A proline at the end of a loop lies at the heart of this site on an antitoxin from Actinomycetes, between nonpolar strand residues and a helix rich in acidic side chains. The binder is a nanobody, numbered sequentially rather than by an antibody scheme.

Target: MTTESTYSIVEARARLGAIAREVSATREPVAITDHGQTIAILVSPADALELQEMRAQAAYRSRQARGESAGVPHDEAYRRVFGGDEA

Starting nanobody: QVQLVESGGGLVQAGGTLKLSCAASGSPISGLYLAWYRQAPGKQRELVASITPRGGTYYADSVKGRFTISKDNAENTLYLRMNSLKPEDTAVYYCKATDILTGAFDQYWGQGTQVTVSS

Folding the sequences together gives this model.
Amino acid sequence: MTTESTYSIVEARARLGAIAREVSATREPVAITDHGQTIAILVSPADALELQEMRAQAAYRSRQARGESAGVPHDEAYRRVFGGDEA
Amino acid sequence: QVQLVESGGGLVQAGGTLKLSCAASGSPISGLYLAWYRQAPGKQRELVASITPRGGTYYADSVKGRFTISKDNAENTLYLRMNSLKPEDTAVYYCKATDILTGAFDQYWGQGTQVTVSS
Repeated sequence: MTTESTYSIVEARARLGAIAREVSATREPVAITDHGQTIAILVSPADALELQEMRAQAAYRSRQARGESAGVPHDEAYRRVFGGDEA
Repeated sequence: QVQLVESGGGLVQAGGTLKLSCAASGSPISGLYLAWYRQAPGKQRELVASITPRGGTYYADSVKGRFTISKDNAENTLYLRMNSLKPEDTAVYYCKATDILTGAFDQYWGQGTQVTVSS
């Protein structure tokens, strides 16, 4: 049975294990809401890594588009960068 | 705002093949989580297949090995190739896009396209 993609925090508390397993299996992101506001987004661990790599690639491409002299090879730019200013 | 328009549905005999398309506009699909859902009369909408921004895929057990999800970022279009169709695949098929890179959780649905598989 397909899970909903949005759960209130009360629903999520009751069903967290099932929701986490569904996110891991289907790779569909899930939102947890409180009074209609998204307060958390659950993603699979593989997707968390992909998001970080996408942010690193975007930062690299942005520097190249601005004509900055950082000629970092593409594969080095995909290196995981914890604490980077990507927010 | 992302708009999604499905096409490619129709009437097909069991064992046949269809290819569904979902044309997106308003934003590039390359960063979006994309999925196909379906809803048969009197049933809940169910996930059929999904594809992540970097191309990771998932298939429901009922369609695994018969359906293929794919996308073309340059054409901004999501696809579902459906082989070996069965009458139980009869449903309205919807595409869905989810954007989590905006700092929000934004979901977009197409209007749906009817697939009818006769025995």

The proline, target P29, initially touches binder Y33 in CDR1 and I100 and F105 in CDR3. CDR2 meets the target around T26, R27 and E50, while binder K96 pairs with target E28. Each step makes substitutions in the reference, the most favorable design up to that point. All structures and binding effects are computed estimates, untested by experiment.

## Step 1: S50P and T52V

Together, S50P and T52V in CDR2 leave predicted affinity essentially unchanged. Removing both hydroxyls costs hydrogen bonds to the target's T26 backbone and E50, although the new side chains still touch target T26, R27 and E28. Binder I100 and L101 gain backbone hydrogen bonds to target R55, which may compensate. Neither substitution is kept.

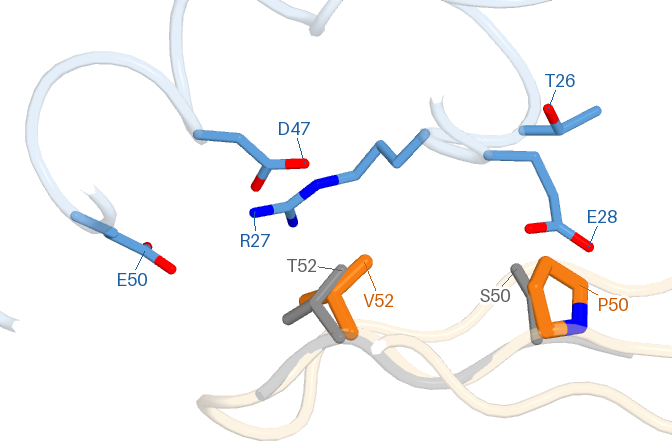
S50P and T52V near target T26, R27, E28 and E50, with old side chains gray, new ones orange and target residues blue. Each close-up shows one of several predicted models, with close polar atoms joined by dashes; some don't hold up in repeat predictions, and the text doesn't count them.

## Step 2: Y33W and A104E

Y33W in CDR1 and A104E in CDR3 are predicted to improve binding. Tryptophan retains tyrosine's contacts with target P29 and D47, reaches L51 and M54 as well, and hydrogen-bonds to D47. Binder position 104 only grazes target I41 before and after, so the larger ring is the likelier cause, though this step cannot separate the two. Both enter the reference.

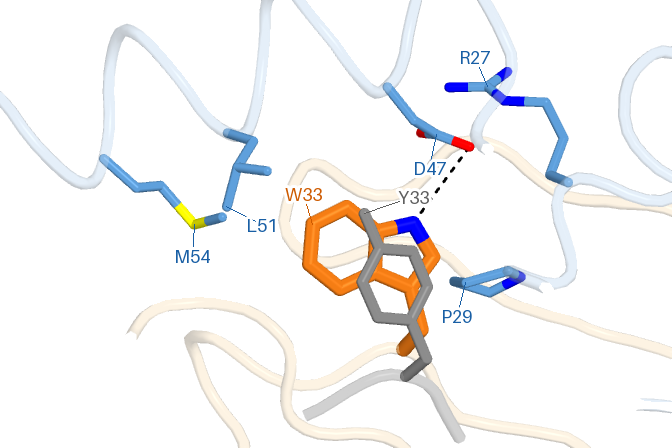
Y33W beside target P29, D47, L51 and M54.

## Step 3: T98N, G103D and F105T

The predicted effect of T98N, G103D and F105T, all in CDR3, is strongly negative. The complex cannot be modeled reliably, so the new contacts are unknown. In the reference, binder T98 touches target P29, and F105 covers target S5, P29, V30, A31 and I41. Losing that nonpolar cover is a plausible but unproven cause. The set is discarded.

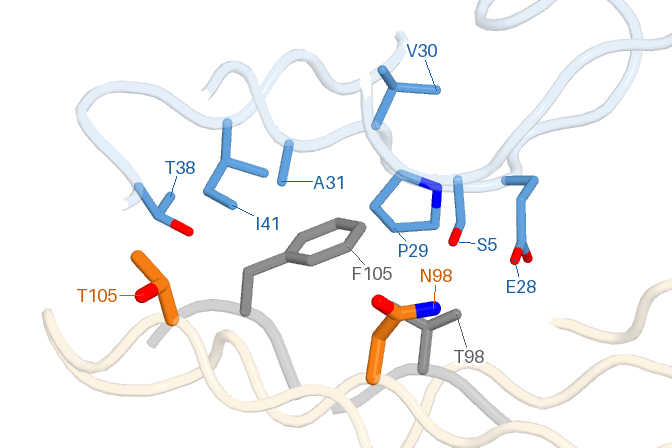
F105T and T98N with target S5, P29, V30, A31 and I41.

## Step 4: L34P, T52D and I100L

Combining L34P, T52D and I100L is expected to hurt severely. Binder D52 forms a salt bridge with target R27 but sits near the like charges of target D47 and E50. Binder L100 keeps isoleucine's contacts and adds target V43, while P34 loses a marginal contact with target E28. Charge repulsion or a proline-distorted backbone could be responsible, and the reference stands.

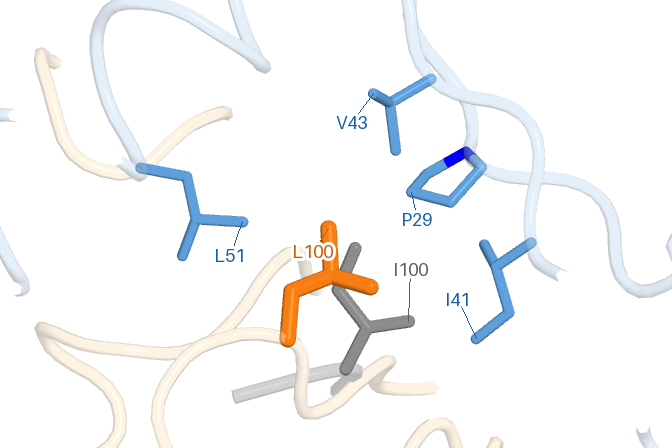
I100L among target P29, I41, V43 and L51.

## Step 5: R54L

R54L in CDR2 makes no appreciable difference to predicted affinity. Leucine gives up arginine's salt bridge to target E53 and instead lies against E50, E53 and M54, preserving the backbone hydrogen bond to E50. Nonpolar contact appears to offset the lost charge pair and a few contacts lost elsewhere. The reference keeps arginine.

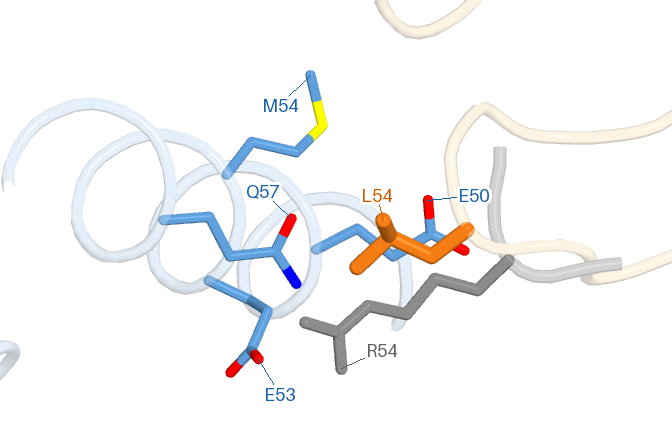
R54L beside target E50, E53 and M54.

## Step 6: F105L

Predicted affinity is much lower with F105L. Leucine still reaches target P29, V30, A31 and I41, but no longer S5. Hydrogen bonds from binder Y37 to target E28 and from the L101 backbone to target R55 also disappear. A broad, flat ring seems to suit this patch in a way that a branched hydrophobic side chain does not, and phenylalanine stays.

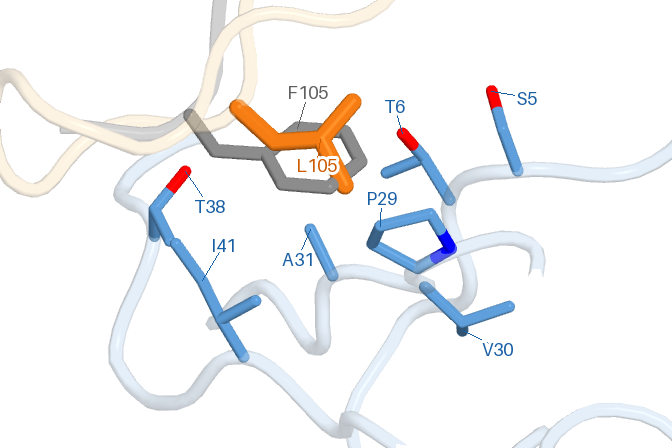
F105L against target S5, P29, V30, A31 and I41.

## Step 7: F105L and Q107K

Pairing F105L with Q107K in CDR3 is predicted to impair binding greatly. Leucine now touches only target V30, A31 and I41. Lysine loses glutamine's hydrogen bond to target S5, which binder D106 takes up. Since F105L alone carries a large predicted penalty, the lysine's own effect is unclear. Neither is retained.

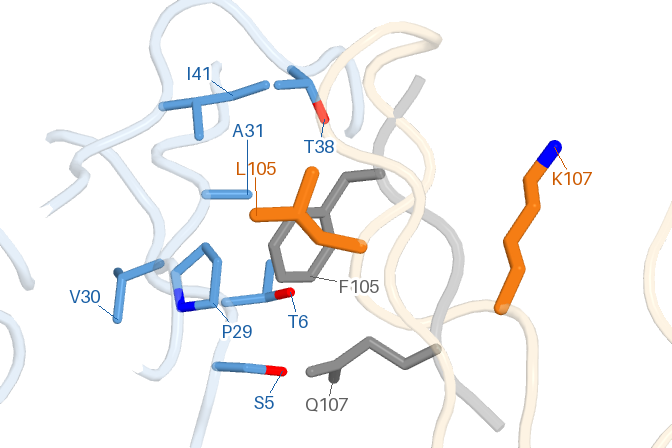
F105L and Q107K near target S5, V30, A31 and I41.

## Step 8: P53V, G56F and Y58I

For P53V, G56F and Y58I in CDR2, the predicted effect is sharply negative. No dependable binding arrangement emerges. The set alters binder P53, which rests on target M54, and Y58, which covers target A25 and T26, while adding bulk near target R27. Replacing both a proline and a glycine may reshape the loop. All three are dropped.

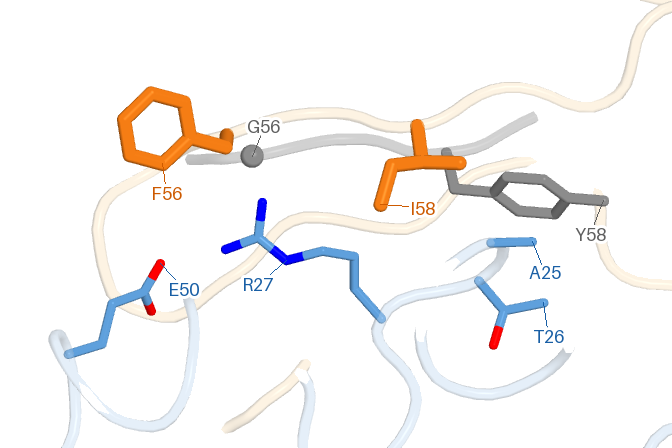
Y58I and G56F near target A25, T26 and R27.

## Step 9: F105R

F105R is expected to hurt binding. Arginine holds no lasting contact with the target, and binder I100 and L101 lose their backbone hydrogen bonds to target R55. A charged group is presumably a poor match for the largely nonpolar patch, although the contacts do not explain why it costs less than leucine. The reference is unchanged.

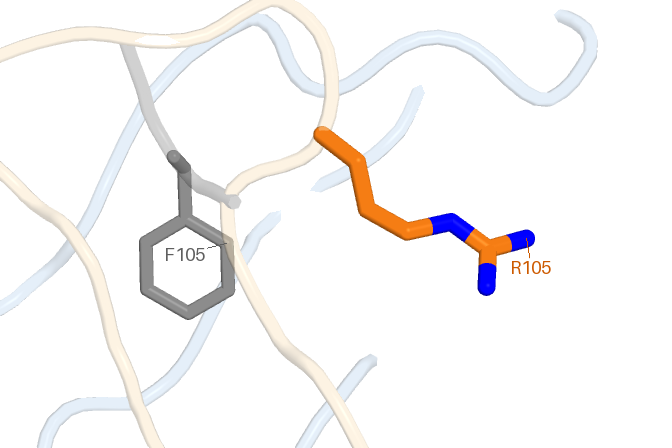
F105R with the old binder overlaid on the new pose and no target residue near enough to draw.

## Step 10: T102S

The predicted effect of T102S in CDR3 is neutral. Both side chains merely brush target R55, so the removed methyl group probably contributes little. Threonine remains.

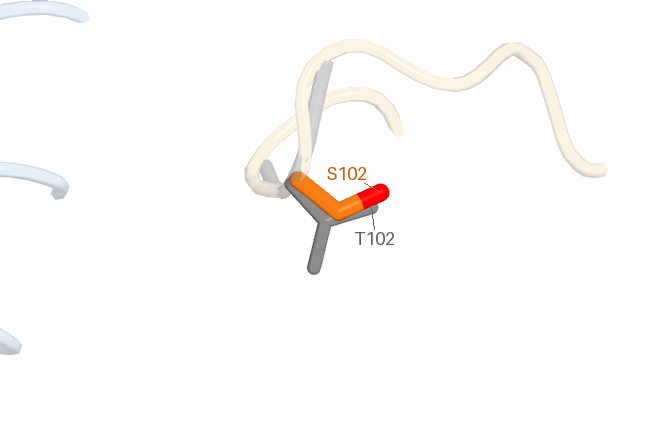
T102S, with no target residue near enough to draw.

## Step 11: S50N, T52E and L101E

With S50N, T52E and L101E, predicted affinity is far lower. The modeled placement is too uncertain to yield contacts. One glutamate replaces binder T52, a hydrogen-bond partner of the acidic target E50, and the other replaces binder L101, which lies against target M54 and R55. Repulsion and lost nonpolar contact are both possible causes. None is carried forward.

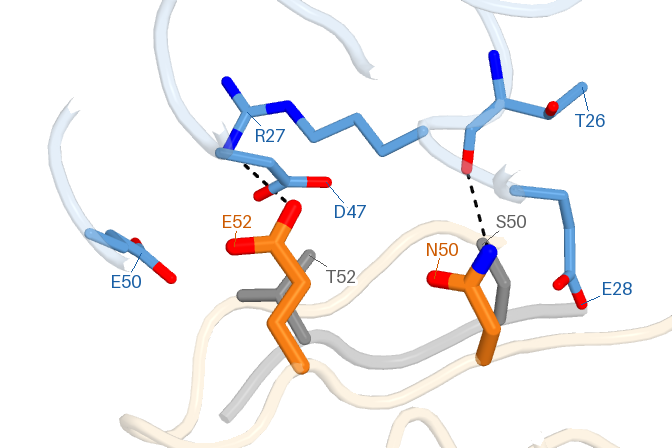
T52E and S50N near target T26, R27, E28, D47 and E50.

## Step 12: R54L, Y58T and D106N

R54L, Y58T and D106N together have a positive predicted effect. Binder L54 again trades a salt bridge for nonpolar contact along the target helix. Binder T58 leaves target A25, touches T26 and R27, and gains a hydrogen bond to the T26 backbone. Binder position 106 stays clear of the target, but loses a negative charge near an acidic partner. As R54L alone was neutral, the other two are likelier contributors, though neither is isolated. All three join the reference.

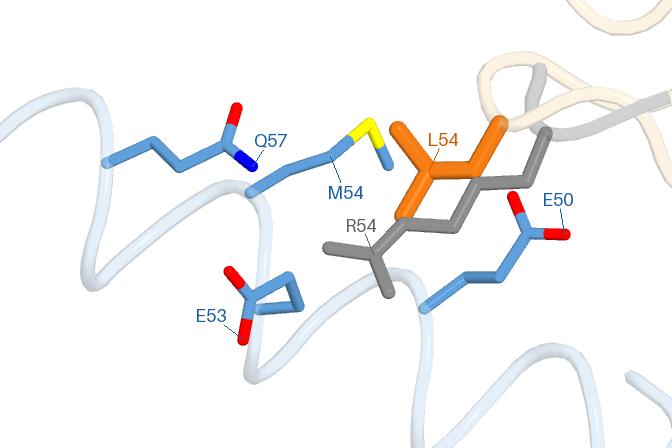
R54L alongside target E50, E53 and M54.

## Step 13: T58S

Predicted affinity holds steady with T58S. Serine shifts the hydrogen bond from the backbone of target T26 to that of A25 and loses contact with R27. Either small hydroxyl side chain appears able to engage this stretch of backbone. The reference retains threonine.

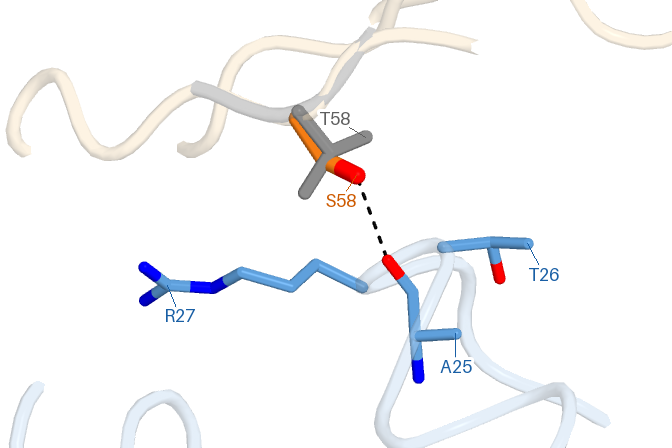
T58S next to target A25, T26 and R27.

## Step 14: W33Y

The reversion W33Y is predicted to impair binding. Tyrosine still touches target P29 and D47, but loses L51, M54 and the hydrogen bond to D47. This isolates tryptophan's contribution, which probably comes from a wider nonpolar face combined with a ring NH that can donate to the carboxylate. Tryptophan is kept.

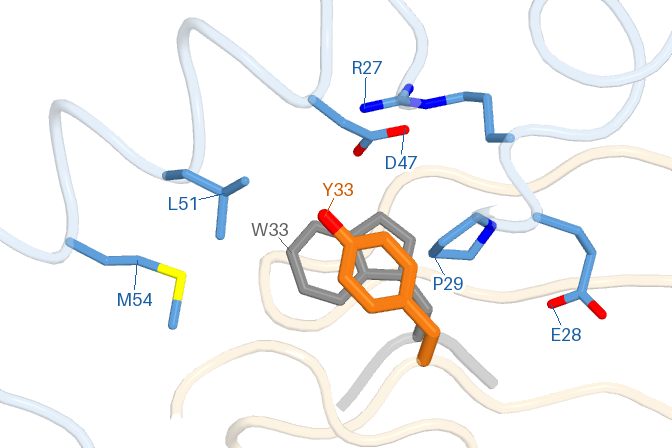
W33Y beside target P29, D47, L51 and M54.

## Step 15: G56F and I100M

G56F and I100M are expected to hurt substantially. Binder F56 settles against target R27, while M100 exchanges target I41 for V43. Binder W33, L54 and F105 lose contact with target M54, E53 and V30, respectively. The new side chains may disturb the fit of their neighbors, but their effects cannot be separated. Both are rejected.

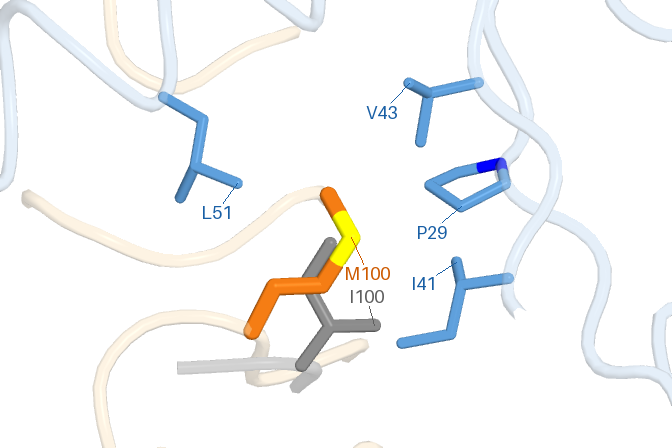
I100M among target P29, I41, V43 and L51.

## Step 16: L54I and F105W

Predicted affinity is far lower after L54I and F105W. Tryptophan keeps phenylalanine's contacts, adds target T38 and hydrogen-bonds to target T6, whereas isoleucine loses target E53 and M54. The contacts alone do not account for so large a penalty, and either substitution could be responsible. The reference stands.

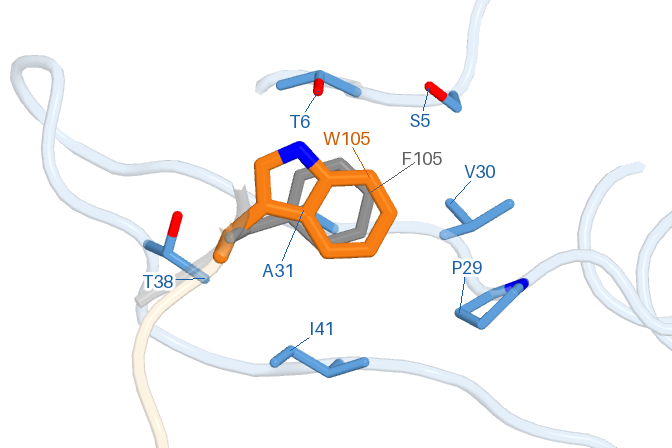
F105W with target S5, T6, P29, V30, A31, T38 and I41.

## Step 17: T52I and L54G

T52I and L54G in CDR2 have a strongly negative predicted effect. Isoleucine loses the hydrogen bond to target E50 and brings a nonpolar group against target D47. Glycine keeps only the backbone bond to target E50. Valine's loss of the position 52 hydroxyl was tolerated in step 1, so added bulk or the missing side chain at binder position 54 may matter more. Neither is adopted.

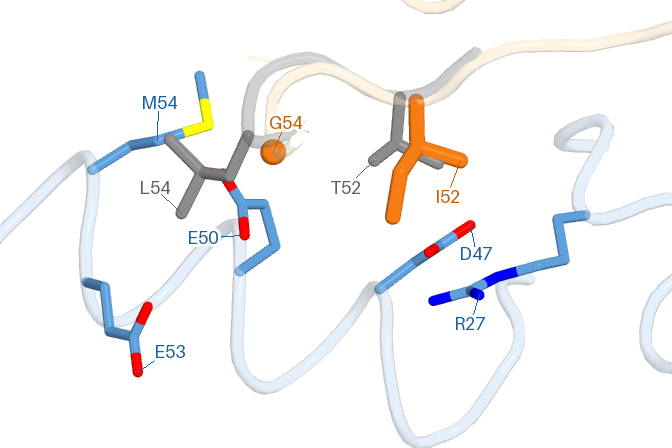
L54G and T52I near target R27, D47, E50, E53 and M54.

## Step 18: L54K

L54K is predicted to improve binding. Lysine gives up target M54, keeps its contacts with E50 and forms a salt bridge with E53. Binder I100 and L101 also regain backbone hydrogen bonds to target R55. Arginine made the same salt bridge yet only matched leucine in an earlier background, so fit or context probably matters alongside charge. Lysine enters the reference.

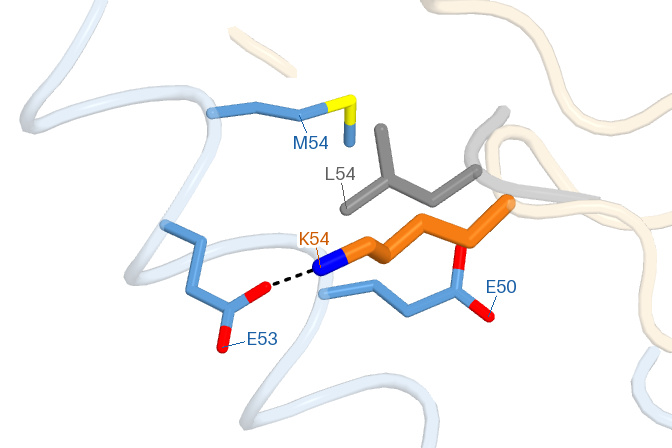
L54K beside target E50, E53 and M54.

## What the target favors

The best design overall carries Y33W, R54K, Y58T, A104E and D106N. Its interface is modeled with confidence, and its predicted affinity is much higher than that of the start.

Final nanobody: QVQLVESGGGLVQAGGTLKLSCAASGSPISGLWLAWYRQAPGKQRELVASITPKGGTTYADSVKGRFTISKDNAENTLYLRMNSLKPEDTAVYYCKATDILTGEFNQYWGQGTQVTVSS

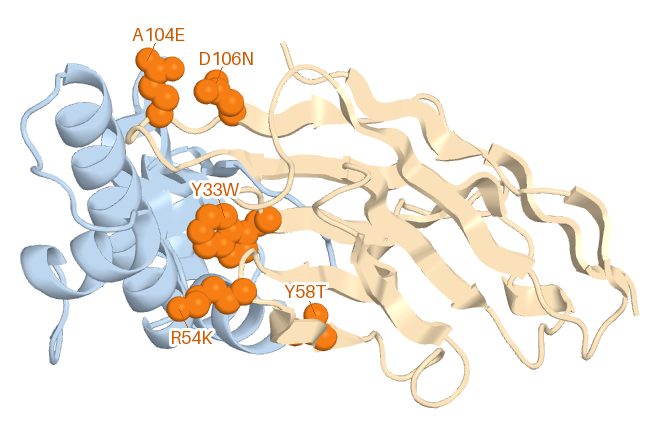
The final complex, with the target pale blue, the binder pale orange and side chains that differ from the start as orange spheres.

The predictions favor two aromatic anchors around target P29. Tryptophan at binder position 33 extends to target D47, L51 and M54, and phenylalanine at 105 covers target V30, A31 and I41. Binder I100 and L101 add nonpolar contact and backbone bonds to target R55, while K96 and Y37 engage target E28. In CDR2, the models favor lysine at 54 facing target E53, and accept threonine or serine at 58 against the target's A25–T26 backbone.

The clearest substitutions to avoid in the binder are tyrosine at 33 and leucine or arginine at 105. Acidic residues at 52, phenylalanine at 56 and replacements for I100 also accompany large predicted losses, but only in combinations, so those cautions are less certain.